# A minibinder for cytidylate kinase, side chain by side chain

The target, a cytidylate kinase from Bacillota: MDKTHGIIIFGANGSGKTTLGRELAGLLGFRHMDIEDYYFEKSEIPYTVKRSRKDCLELMLSDIEKYGSFVITAVTGDFGDEIQRLYELAVGITAPHEVRMSRIKQRSREKYGDRVCKGGDMYEQEQQFFDFAAARSLSGIGEWAETLTCPVMYVDGTVDWHINAAAIAERFSALIKDRDEM

The starting binder, 74 residues long: MSEEEYRKLRERIKKELEEQIEEWFSEYEKAFARFQIERALEAVKKIEEELSPEEIEARLQFVLGEIFYKIYSY

Computed backbone of the complex, before any changes:
Amino acid sequence: MDKTHGIIIFGANGSGKTTLGRELAGLLGFRHMDIEDYYFEKSEIPYTVKRSRKDCLELMLSDIEKYGSFVITAVTGDFGDEIQRLYELAVGITAPHEVRMSRIKQRSREKYGDRVCKGGDMYEQEQQFFDFAAARSLSGIGEWAETLTCPVMYVDGTVDWHINAAAIAERFSALIKDRDEM
Amino acid sequence: MSEEEYRKLRERIKKELEEQIEEWFSEYEKAFARFQIERALEAVKKIEEELSPEEIEARLQFVLGEIFYKIYSY
Repeated sequence: MDKTHGIIIFGANGSGKTTLGRELAGLLGFRHMDIEDYYFEKSEIPYTVKRSRKDCLELMLSDIEKYGSFVITAVTGDFGDEIQRLYELAVGITAPHEVRMSRIKQRSREKYGDRVCKGGDMYEQEQQFFDFAAARSLSGIGEWAETLTCPVMYVDGTVDWHINAAAIAERFSALIKDRDEM
Repeated sequence: MSEEEYRKLRERIKKELEEQIEEWFSEYEKAFARFQIERALEAVKKIEEELSPEEIEARLQFVLGEIFYKIYSY
């Protein structure tokens, strides 16, 4: 059996983590694991059937065993000791506050349209989300990352994802090469 | 939808959220989630007589999903 390899890409809302994770997984031939794909069950009306944390984590472990190596993307990778032990490299993706907020607002407008504009029925809820995202403590994400025993690297989320993905793949390959030669 | 049916639906959804709060979310994230849920419940209550039970459930379940999405993926 080939050894399971795991990478976690983490970062605040609007940092660019999902695009980077998908592209990196493609480059490495790894399974991209977006947490939302494990949290939500497929349903006739999307986002209406959800798994418990226990069931979600069990499904993630089952997929890791089935498909082997993975790239997980999430705000933090706090998915229990069994999954966290599999992280061989953790990648924090950062972006300036105003870049993150611009991305969040653009995605919100694309997703919900006029409902989140002034006068719309989602305006107040979405403004509160923007306030939440703007005030969200990055120290909590960093504190979680400090609990990791694997190497941690950081990349700039404003840099072209091709450059970031290549840098991560190079670092990961070097880590695995060193271990295999020991 | 009868008031009893609405209350049962609301209780089930709030239980699901409470389990997720306890399993997934930090204190900061819980405050965000509770505000979002309260606003959604208020909005549905204002128009519940115009909605089928299925439409009410879909709206409230969607809000729960969007909370998770915004906290973990957005």

The binder meets the site with three helices. Helix 1 lies against target Y39 and R53, and helix 2 follows target E124 to R136. Helix 3 passes target Y47, K50 and E36, leading to a terminal residue beside target I104 and R107. All structures and effects on binding here are computed predictions, not measurements.

## Helix 3 and the start of helix 2

Will the target be bound less tightly after K70->R?

Result: No, about equally tightly in the prediction. Arginine keeps lysine's salt bridge to target E126 and its contact with F129, while adding a hydrogen bond to target Y112. Either long, positive side chain seems to suit, and K70 stays.

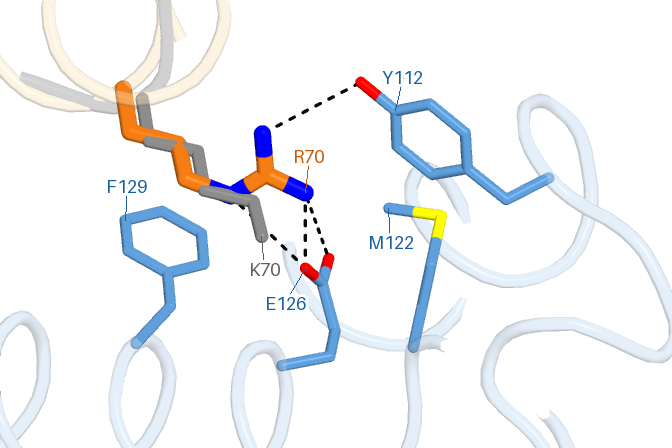
K70->R near target Y112, E126 and F129, with the old side chain gray, the new one orange and target residues blue. Each close-up shows one of several predicted models, with close polar atoms joined by dashes; the text follows the consensus of the predictions, so the two can differ.

Would L64->E be a step backward for this binder?

Result: Yes, predicted binding worsens greatly. Leucine rests against target K50. Glutamate could in principle pair with that lysine, but the design has no reliable placement, suggesting that nonpolar surface matters more here.

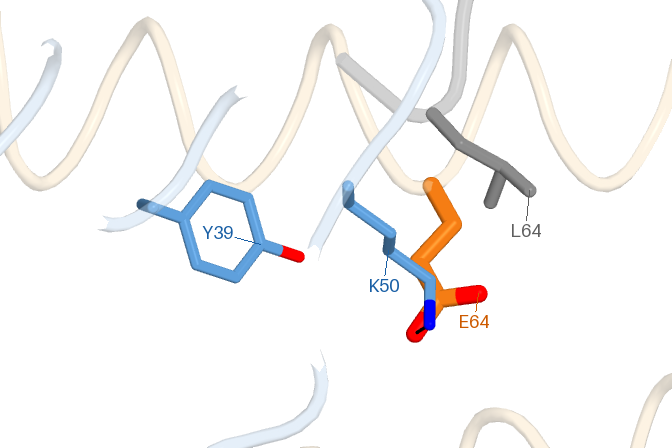
L64->E beside target Y39 and K50.

Does the Y28->N design outperform the best design so far at binding?

Result: No, they are predicted to perform alike. Tyrosine lies against target F132 and R136 and hydrogen-bonds to their backbones, whereas asparagine only grazes F132. Those bonds appear dispensable, though the substitution is not kept.

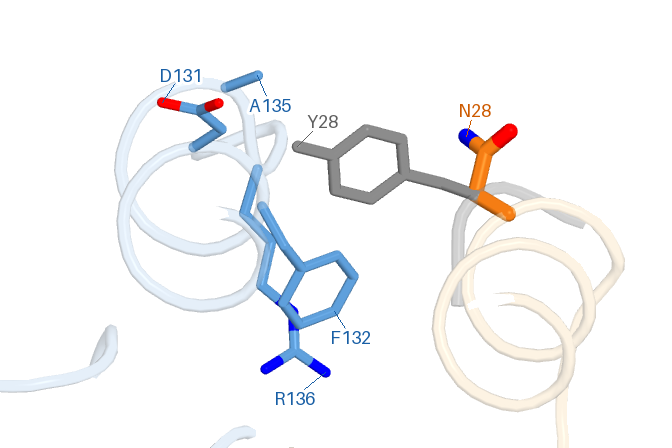
Y28->N beside target F132 and R136.

Will S73->L loosen the binder's hold?

Result: No, the modelled hold is about the same. Serine only brushes the target, while leucine settles against target I35 and E36. Backbone hydrogen bonds from binder E23 and Q61 disappear, perhaps offsetting the gain, and S73 stays.

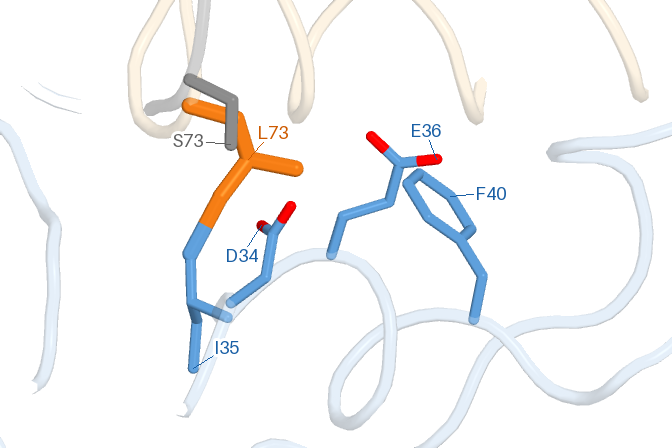
S73->L near target D34, I35 and E36.

Would Y28->E be a step backward?

Result: No, it is a predicted step forward and becomes the best design so far. Glutamate still touches target F132 but gives up tyrosine's hydrogen bonds, while binder Y72 gains contact with target I35. These contacts do not clearly explain the improvement.

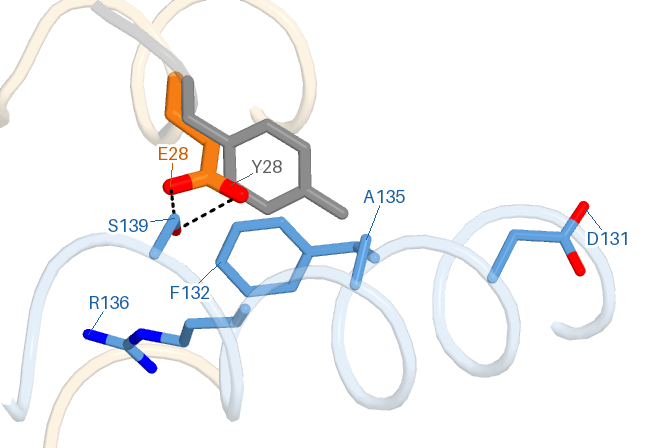
Y28->E near target F132, A135 and R136.

With E28 in place, does K70->I outperform the best design so far?

Result: No, it is predicted to underperform badly. Isoleucine cannot replace the salt bridge to target E126, and no dependable complex emerges. Since arginine is tolerated, the position probably needs reach and positive charge.

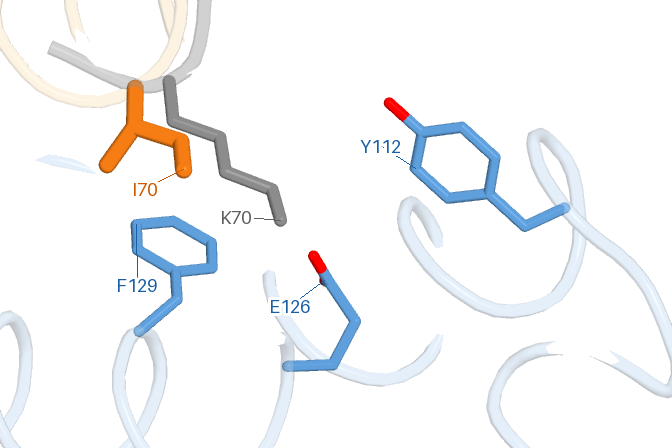
K70->I among target Y112, E126 and F129.

## Around target F129 and Y39

Will the target be bound less tightly after Q36->R?

Result: Yes, less tightly, as modelled. Arginine preserves glutamine's hydrogen bonds to target Q128 and the Q125 backbone. Other contacts vanish, including binder E66's salt bridge to target K111, so the longer side chain may disturb the wider fit.

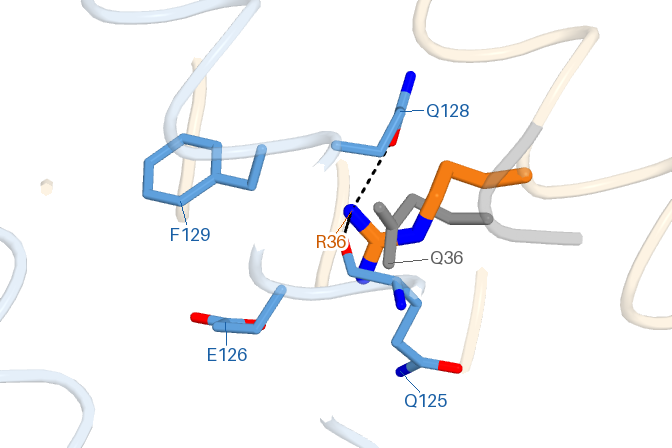
Q36->R beside target Q125, Q128 and F129.

Would E29->Q/F68->Y/K70->A/Y74->L set this binder back?

Result: Yes, predicted binding worsens sharply. The original residues form salt bridges to target R136 and E126 and place rings against target Y39 and I104. The new design cannot be placed confidently. Losing K70 is a plausible cause, but the four effects cannot be separated.

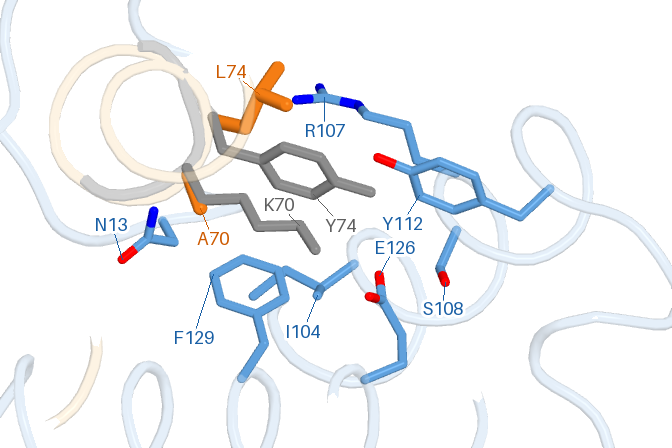
Y74->L and K70->A, laid onto the earlier design's pose, near target I104, R107, E126 and F129.

Does W24->Y bind better than the best design so far?

Result: No, it underperforms in the prediction. Tryptophan spans target I35, Y39, R53 and C56. Tyrosine keeps only R53 of these, and hydrogen-bonds to target K50 and the R51 and R53 backbones. The polar bonds apparently do not repay the loss of broad packing.

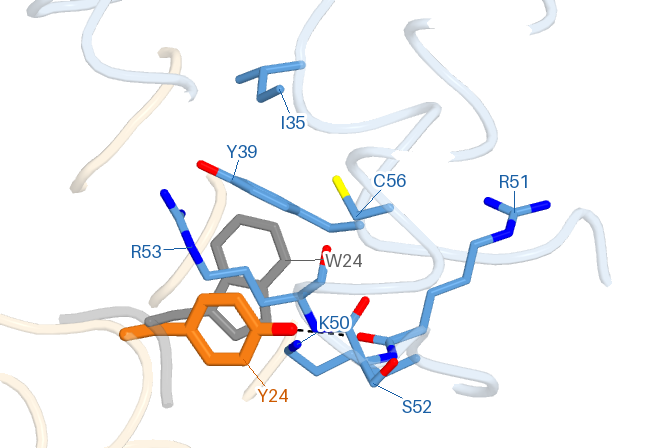
W24->Y among target I35, Y39, K50, R53 and C56.

Will the target be held less tightly after L64->F?

Result: No, far more tightly by prediction, making this the best design so far. In the E28 design, leucine has no consistent target contact. Phenylalanine reaches target Y39, and binder Q20 also comes to rest on that ring. A larger aromatic side chain probably fills space that leucine leaves open.

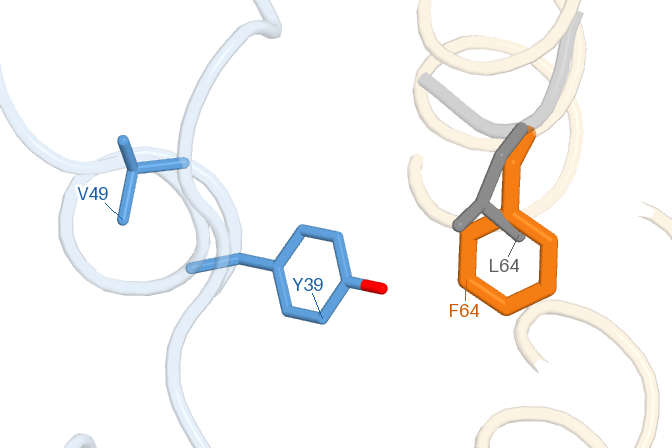
L64->F beside target Y39 and V49.

## Helix 2 and its neighbour, helix 1

With E28 and F64 carried forward, would F32->T be a step backward?

Result: Yes, a large one in computed binding. Phenylalanine lies across target Q128, F129 and F132. Threonine adds a hydrogen bond to Q128 but loses F129, and is probably too small to cover this aromatic patch.

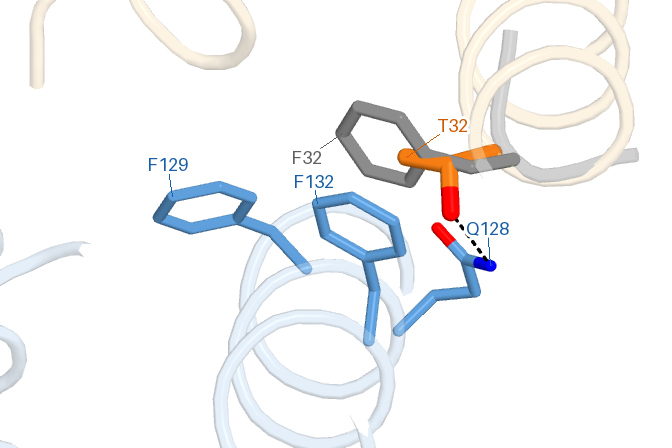
F32->T against target Q128, F129 and F132.

Does the reversal E28->Y outperform the best design so far?

Result: No, their predicted binding is alike, and E28 stays. Glutamate now only skims the target, while tyrosine restores the backbone bonds to target F132 and R136. Glutamate's earlier advantage seems to depend on the rest of the binder.

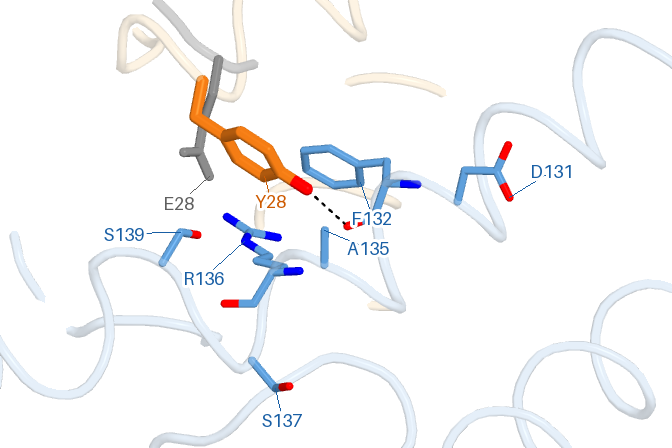
E28->Y near target F132, R136 and S137.

Will the target be bound less tightly after Q20->W/W24->N/E28->T/Q36->H?

Result: Yes, the expected binding is far weaker. The substitutions replace hydrogen-bond partners of target Y39, Q125 and Q128, along with the broad tryptophan ring, and leave no trustworthy binding arrangement. Positions 24 and 36 are each sensitive alone, but neither can be singled out here.

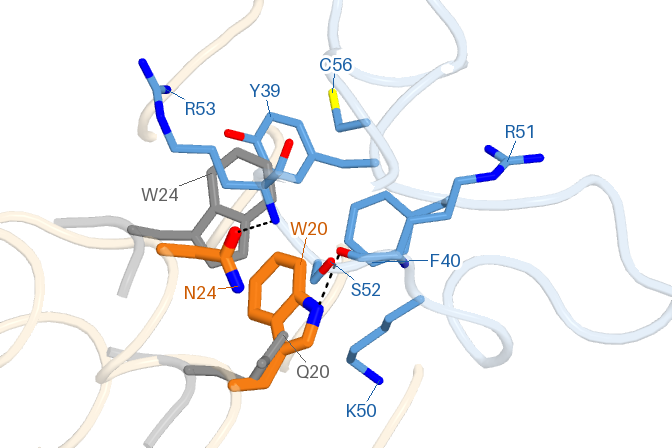
Q20->W and W24->N near target Y39, K50 and R53.

## Charged patches and nearby rings

Would S73->K be a step backward?

Result: No, the prediction is more like standing still. Serine, which now hydrogen-bonds to target D34, gives way to a lysine that forms salt bridges with target D34 and E36. The cost of shedding water may cancel their benefit, and the best design so far is unchanged.

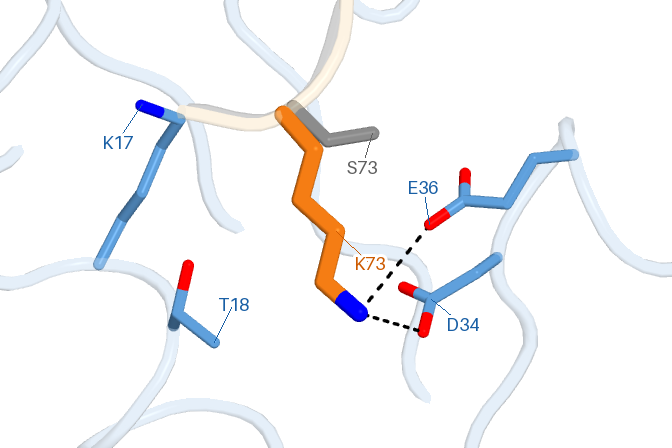
S73->K among target K17, T18, D34 and E36.

Does E29->D outperform the best design so far?

Result: No, it falls far behind in predicted binding. Both acids touch target F132 and form a salt bridge with R136, so the contacts do not explain the drop. The shorter aspartate may make that pairing with poorer geometry.

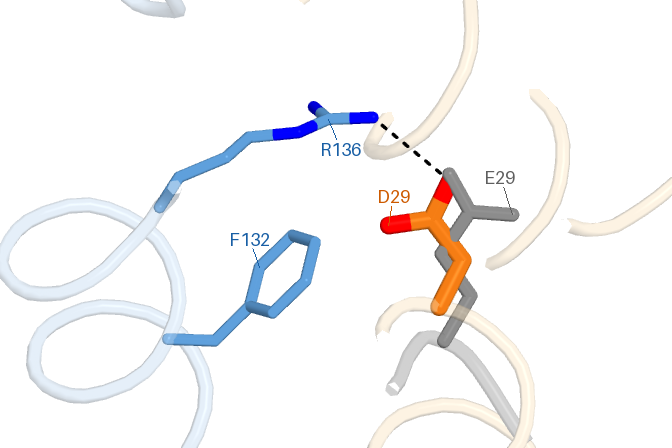
E29->D beside target F132 and R136.

Will A31->E/Y69->E/S73->K/Y74->W weaken the hold on the target?

Result: No, the predicted hold is tighter, and all four substitutions are carried forward. W74 loses tyrosine's side-chain hydrogen bonds but keeps contact with target I104, R107 and F129 and spreads onto S108 and Y112. Binder K73 pairs with target E36. Binder E69 trades packing against that acid for a hydrogen bond to target Y47, leaving two negative charges close together. Position 31 hardly meets the target either way. Since K73 alone changes little, the gain presumably involves the others, but none is isolated.

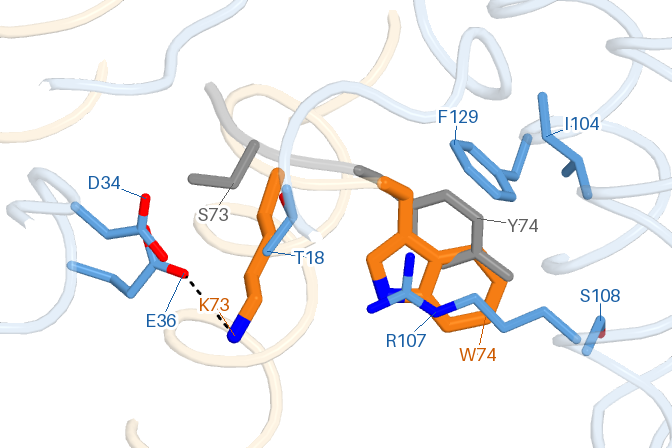
Y74->W and S73->K near target D34, E36, I104, R107 and F129.

Would E23->R/E28->D/F32->W/F35->H be a step backward?

Result: Yes, modelled binding worsens greatly. Binder D28 gains a salt bridge to target R136, but R23 loses glutamate's contacts with target S52 and R53. Binder W32 and H35 largely give up target Q128. Any of these losses could contribute.

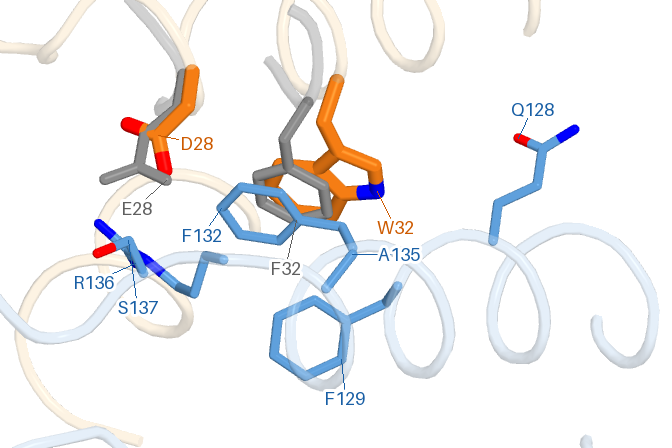
F32->W and E28->D near target Q128, F129, F132 and R136.

Does E66->R outperform the best design so far?

Result: No, they are expected to bind alike, and E66 stays. Arginine keeps contact with target Y112, loses the hydrogen bond to it, and reaches target M122. It also approaches the positive target R115, so added packing and repulsion may balance.

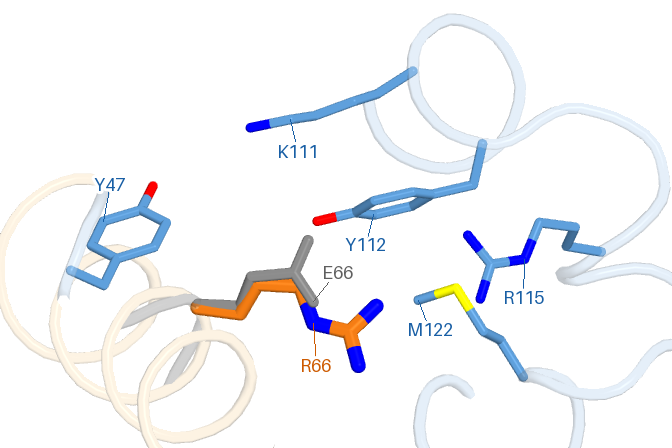
E66->R near target Y112, R115 and M122.

## The whole interface

The best design overall: MSEEEYRKLRERIKKELEEQIEEWFSEEEKEFARFQIERALEAVKKIEEELSPEEIEARLQFVFGEIFEKIYKW

It carries Y28->E/A31->E/L64->F/Y69->E/S73->K/Y74->W and is predicted to bind far better than the start, with a confidently modelled interface.

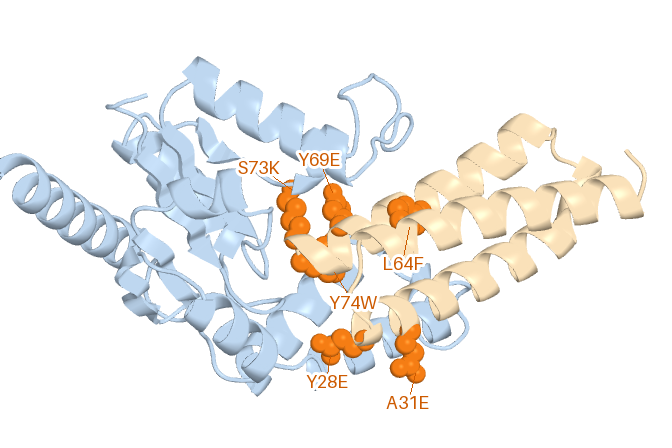
The final complex, with the target pale blue, the binder pale orange and side chains that differ from the start as orange spheres.

The predictions favor aromatic side chains on all three binder helices: W24 across target I35 and Y39, F64 against target Y39, and F32 over target F129 and F132. They also favor a long positive residue at 70 for target E126, glutamate at 29 for target R136, and glutamine at 36 for target Q125 and Q128. Binder W74, K73, E69 and E31 are favored only as a group, while positions 28, 66 and 73 accept quite different side chains.

The predictions argue against shrinking the rings at 24 and 32, putting an acid at 64, removing the charge at 70, shortening E29 or placing arginine at 36. On this target, they favor keeping broad aromatic packing over trading it for extra hydrogen bonds.